The target is a bacterial protein of the endonuclease/exonuclease/phosphatase family.

Target sequence: MSHERFTTSREVYHRIRWDERFDPREFIIGYDTHDEVMAEMPFTAFVPDGEIPWHRVWYFKRRQQVVWDRRERLDLLAPPQHASP

Starting minibinder: NPPSPSERRRRRREELREMIRRKREELERAARLFVEKPETMSESERRELMEYIRELIRFLRELMREYREALAAEQ

All structures here, and all verdicts on whether a change raises, lowers or preserves binding, come from computation rather than measurement.

Mutant 1 carries E45Q, E48Q and Y52I in the binder's second helix and is predicted to weaken binding relative to the starting design, our reference. Two negative charges and an aromatic ring are removed together. Neither design can be placed reliably on the target, so no contact explains the loss. The reference stays, as it does whenever a mutant fails to improve on it.

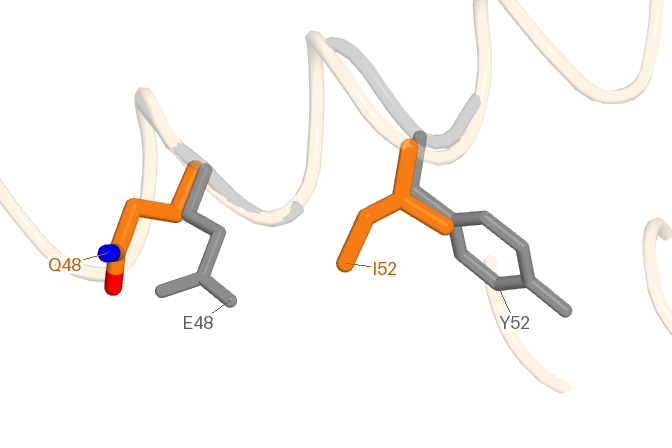
E48Q and Y52I, with the old binder laid onto the new pose, show old side chains in gray and new ones in orange, while target residues, otherwise blue, are too distant to be drawn. Here and below, any dashes link polar atoms that lie close in one sampled model; the text follows the consensus of the predictions, so the two can differ.

Mutant 2 combines E48L, E55V and E62D, and the set is expected to hurt binding. Two glutamates of helix 2 become hydrophobic and a third is shortened to aspartate. How this binder sits on the target is uncertain, which leaves the cause open.

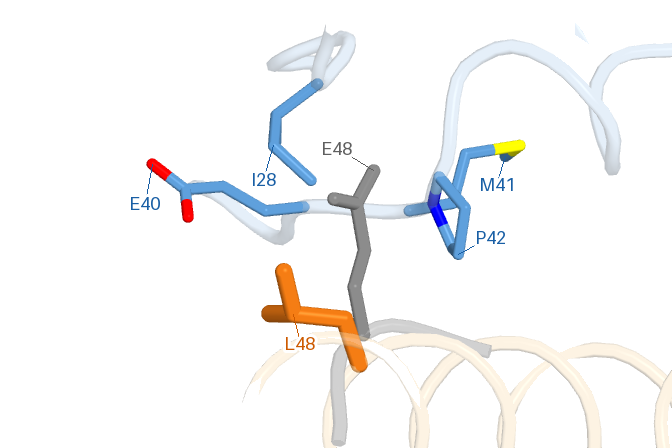
E48L is shown with target I28, E40, M41 and P42, the old binder laid onto the new pose.

With L33V, E45K and E66Q, mutant 3 is predicted to bind about as well as the reference. It trims a hydrophobic side chain in helix 1, and reverses one charge and removes another in helix 2. No dependable binding arrangement emerges, and the replacements are not kept.

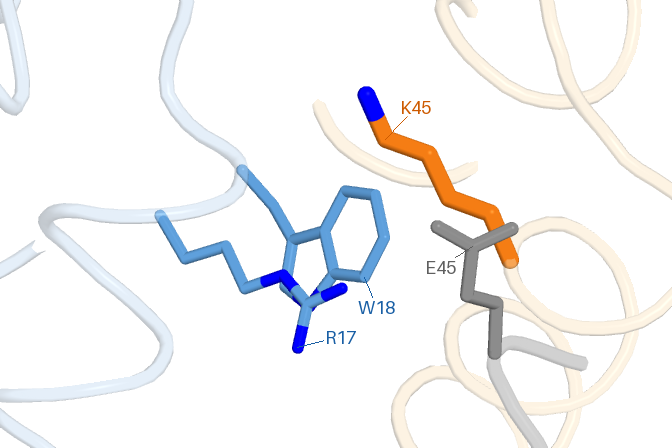
E45K is shown with target R17 and W18.

In mutant 4, E26Y, E45Q, E48V and E66T are together computed to be unfavorable. Four acidic side chains across both helices become neutral. That shifts the binder's net charge considerably, but without a trustworthy model of the complex we cannot tie the result to any interaction.

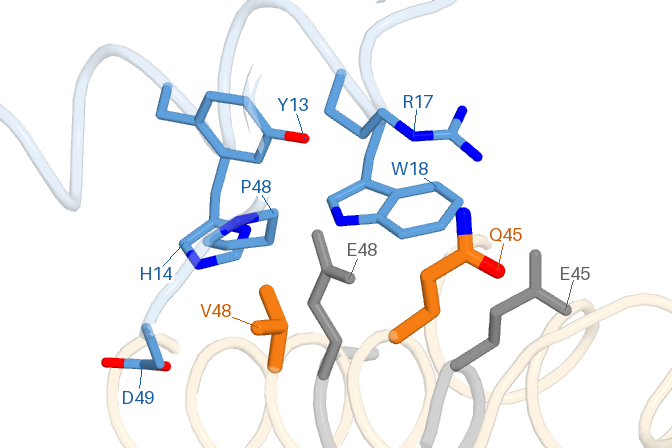
E48V and E45Q appear with target Y13, H14, R17, W18, P48 and D49.

The replacements K23R, E45Q, E51A and E55D make mutant 5, which is expected to have reduced affinity. Two preserve charge and two remove it, and the contacts are again undefined. E45Q has now appeared in three unfavorable mutants, though always in company, so it cannot take the blame alone.

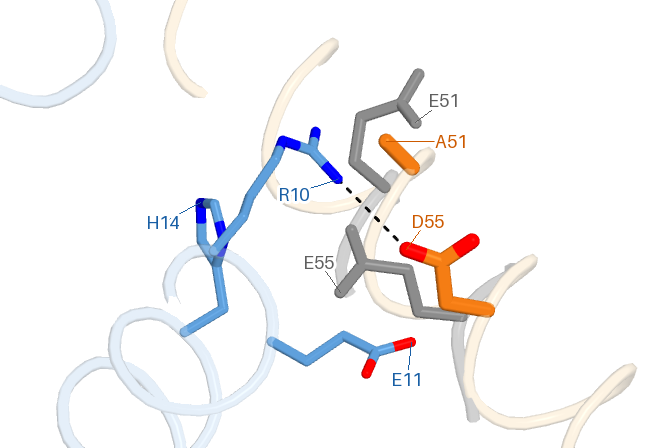
E55D and E51A are drawn with target R10, E11 and H14.

For mutant 6, with R22H, E45K, L49V and Y52L, the prediction is weaker binding. Binder positions 49 and 52 lie about a helical turn apart, so shrinking both may thin out one hydrophobic patch. This is an inference from the binder alone, since its position on the target is unresolved.

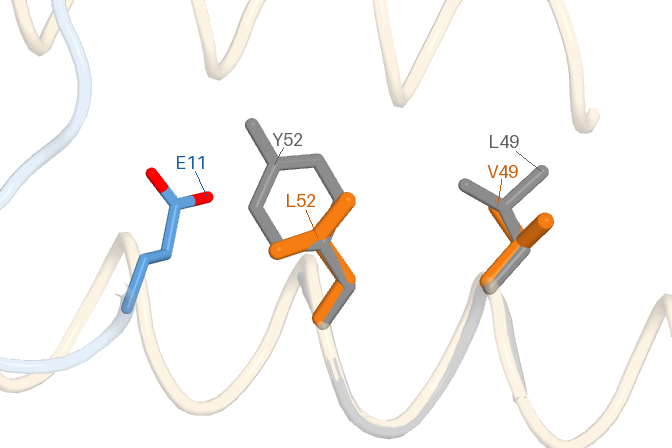
Y52L and L49V are shown with target E11, the old binder laid onto the new pose.

Mutant 7 introduces R22H, R29A, L49N and E62Q, a combination computed to be unfavorable. Helix 1 loses two arginines, while helix 2 trades a leucine and a glutamate for neutral amides. There are no reliable contacts to say which change matters.

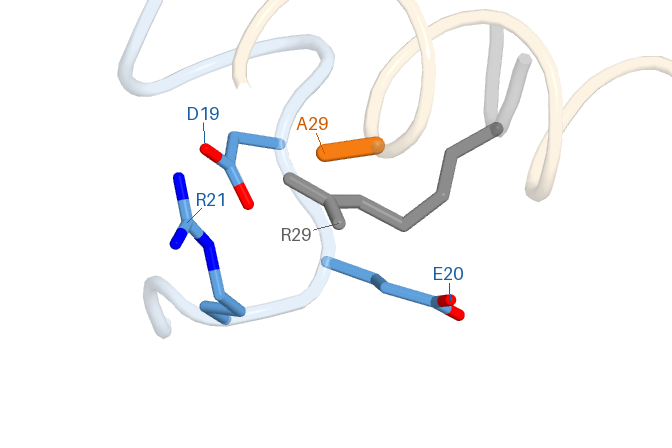
R29A appears with target D19, E20 and R21.

Mutant 8 pairs L33Y with E51R and leaves predicted affinity essentially unchanged. Unlike the reference, it does take up a well-defined position. Binder Y33 donates or accepts a hydrogen bond with target R17 and rests against target W18. Binder R51 lies against target R10, bringing two positive charges close, and that repulsion may offset what the tyrosine offers. Neither replacement is carried forward.

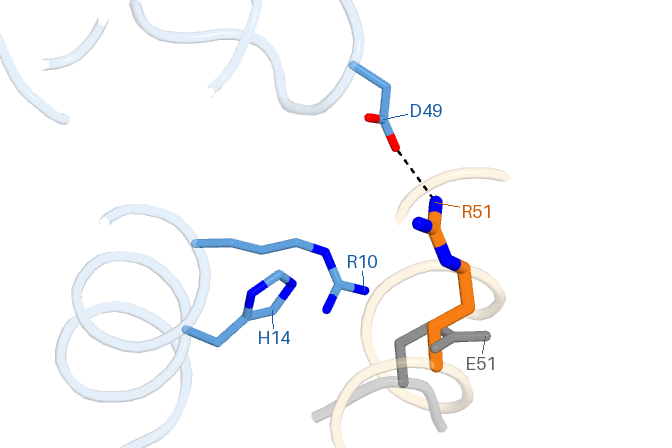
E51R is shown with target R10, H14 and D49.

R29H, E45L, E62R and R65L, in mutant 9, are expected neither to help nor to hurt. Four charged positions change, but the placement of the binder is too uncertain to tell whether the effects are small or cancel out. The starting design remains the reference.

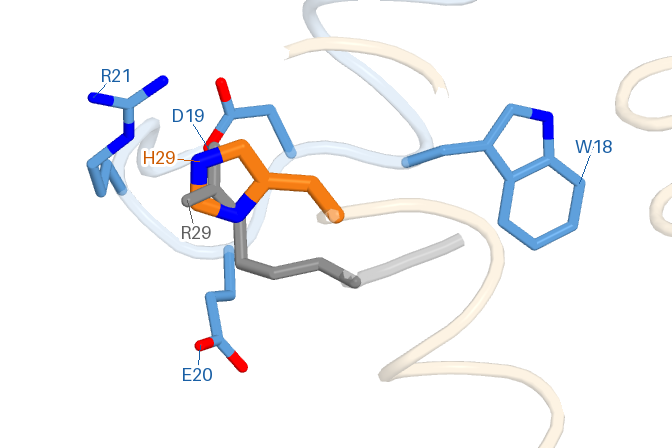
R29H is drawn with target W18, D19, E20 and R21.

Mutant 10 has M41Q, E51Y and E55Q, which are expected to reduce affinity. A methionine in the binder's loop becomes polar, and helix 2 loses two carboxylates. The modelled complex is not firm enough to supply an explanation.

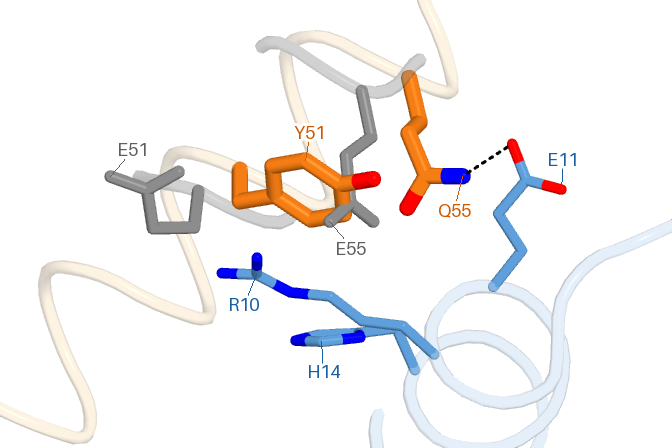
E55Q and E51Y appear with target R10, E11 and H14.

Mutant 11 joins L33V and M41Q, and the pair is predicted to strengthen binding. Where the reference has no settled position, this binder docks with both V33 and Q41 against target W18. A tryptophan offers a broad surface, suited to a valine's methyl groups and to the aliphatic part of a glutamine. Each replacement has appeared before without a gain, in mutants 3 and 10, so either they work together or their earlier companions masked a benefit. Mutant 11 becomes the reference.

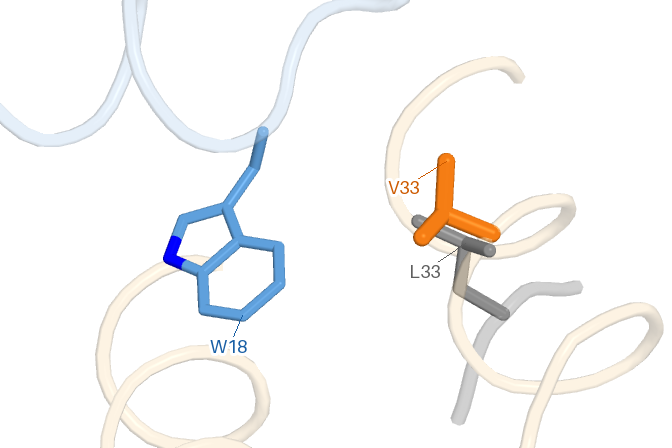
L33V is shown with target W18.

Adding E15K and E48D gives mutant 12, with little change in computed binding. Binder position 15, previously without a stable partner, forms a salt bridge to target E4. Binder E48 only grazes target H14, W18 and P48, whereas D48 hydrogen-bonds to H14 and W18 and sits against H14. The added contacts bring no predicted gain, perhaps because polar groups must give up water to make them. Both replacements are dropped.

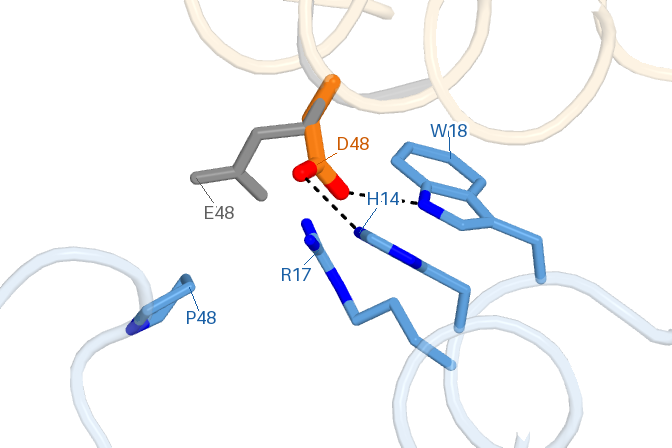
E48D is drawn with target H14, R17, W18 and P48.

Mutant 13, with E18V and Y52S, is predicted to weaken binding greatly. In the reference, binder E18 has no lasting contact with the target, while binder Y52 lies across target H14, R15 and W18. Serine keeps a hydroxyl but cannot cover that helical surface, and the mutant no longer docks in a defined way. Loss of the ring is the likelier cause, consistent with the unfavorable mutants containing Y52I and Y52L, although none changes this position alone.

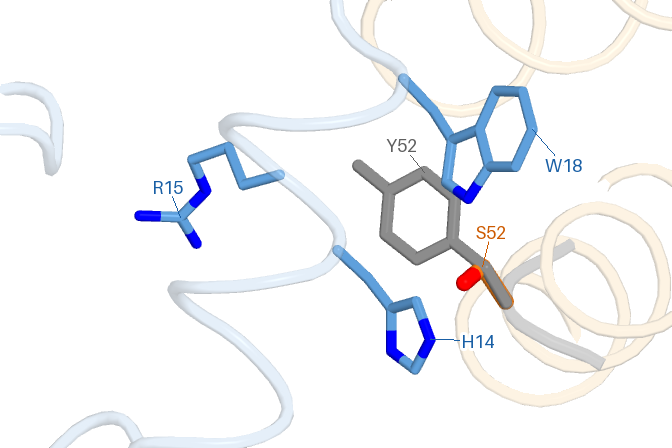
Y52S is shown with target H14, R15 and W18, the mutant laid onto the earlier design's pose.

In mutant 14, R12D, E25D, R29A and E51Q are expected to enhance affinity by a large margin. The old binder R29, in helix 1, faces a target loop of mixed charge, forming a salt bridge with D19 while pressing against the positive R21. A29 still touches target D19 but carries no charge to repel R21. One turn away, binder D25 gains a salt bridge to target R21 where E25 had no steady partner, although it also approaches the negative target D19. Binder Q51 gives up the salt bridge that E51 made to target R10, and binder position 12 has no stable contact before or after.

The whole binder also shifts. Its E26 now meets target R15 and its K37 pairs with target E20, while binder R22, R32 and E45 lose contacts with target P79, E20 and W18, respectively. Better charge matching around target R21 is a plausible reason for the gain, but no replacement is isolated, and R29A was also part of unfavorable mutant 7. All four pass into the new reference.

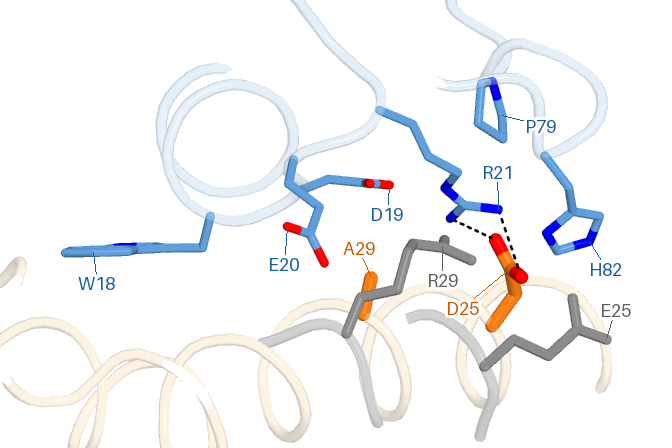
R29A and E25D appear with target W18, D19, E20, R21, P79 and H82.

Mutant 15 brings E18R, F34W and E45D and is computed to be favorable. Binder D45 keeps the salt bridge that E45 made to target R17 and also settles against target W18. Binder positions 18 and 34 make no persistent target contact in either form, so any effect from them is probably indirect. Elsewhere, binder R22 gains a salt bridge to target D75, and binder K23 is no longer close to the like charge of target R15. The benefit may be spread over these adjustments. This mutant is now the reference.

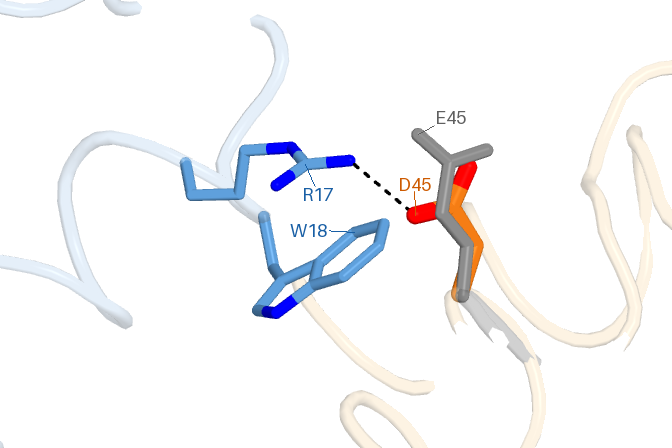
E45D is shown with target R17 and W18.

D25N, K37E, E62Q and L63I, in mutant 16, are expected to hurt binding. Binder N25 escapes the repulsion from target D19 but holds target R21 by a hydrogen bond in place of a salt bridge. Reversing the charge at binder loop position 37 removes the bridge to target E20, and binder positions 62 and 63 lose their faint contact with target R5. New contacts appear, from binder K23 to target E11 and from binder E48 to target H14 and W18, but they seem not to repay the two lost bridges. The reference is unchanged.

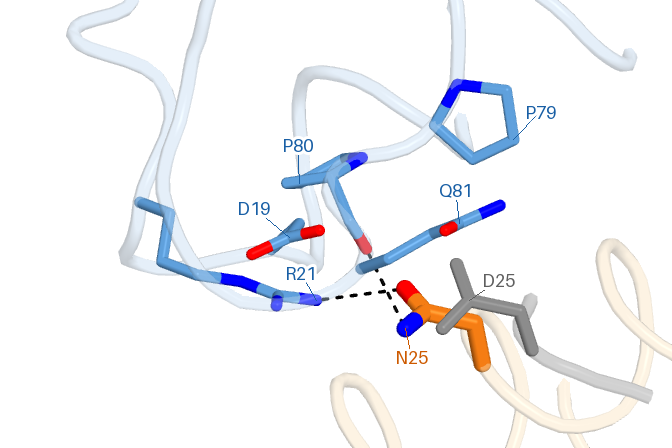
D25N is drawn with target D19, R21, P79, P80 and Q81.

Mutant 17 carries E28A and Q41M, and its predicted affinity is about level with the reference. Binder position 28 has no steady partner either way. Binder Q41 has by now lost its stable contact with the target, and the restored methionine reaches target W18 without an evident benefit. This suggests that glutamine is not essential here in the present background. Neither replacement is kept.

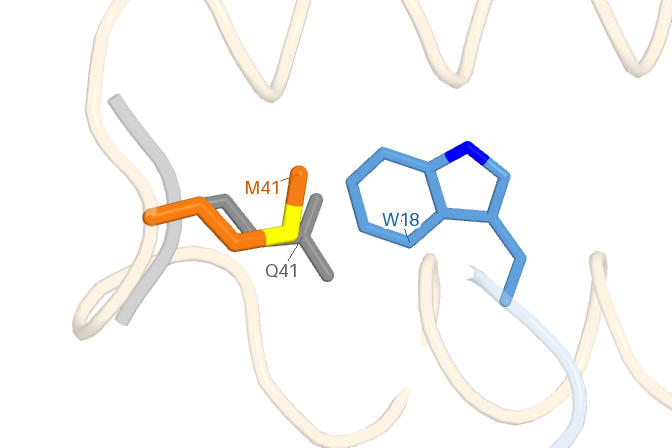
Q41M is shown with target W18.

The best design overall is mutant 15, predicted to bind far more strongly than the start and now modelled with a well-defined interface. It carries R12D, E18R, E25D, R29A, L33V, F34W, M41Q, E45D and E51Q.

Final sequence: NPPSPSERRRRDREELRRMIRRKRDELEAAARVWVEKPETQSESDRRELMQYIRELIRFLRELMREYREALAAEQ

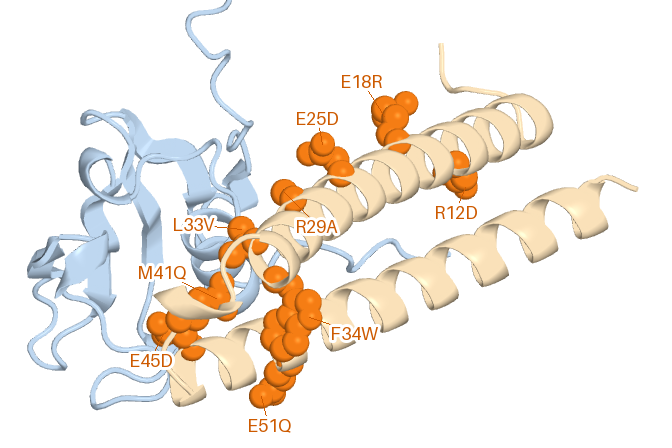
The whole final complex shows the target in pale blue and the binder in pale orange, with side chains that differ from the start as orange spheres.

The predictions favor a binder that surrounds target W18 with nonpolar surface from both helices. Binder V33, L49 and Y52 provide it, with Y52 also covering target H14. They point to a compact hydrophobic residue at 33, leucine at 49 and an aromatic ring at 52. Beside this patch, a short acid at binder position 45 can touch W18 while pairing with target R17.

Along the target loop from D19 to R21, the favored pattern on the binder is an acid at 25 for R21, a small neutral residue at 29 and a base at 37 for E20. Further salt bridges join binder R22, E26, E55 and E66 to target D75, R15, R10 and R5, respectively, and binder M19 and F59 lie against target R5.

The predictions argue against shrinking binder Y52 or L49, replacing binder E55, removing the charges that hold the target loop, or crowding target R21 with an arginine. Because every mutant changes several residues, these preferences are inferred from combinations. Extra contacts are not enough in themselves, as those added at binder positions 15, 41 and 48 in mutants 12 and 17 leave predicted binding much as it was.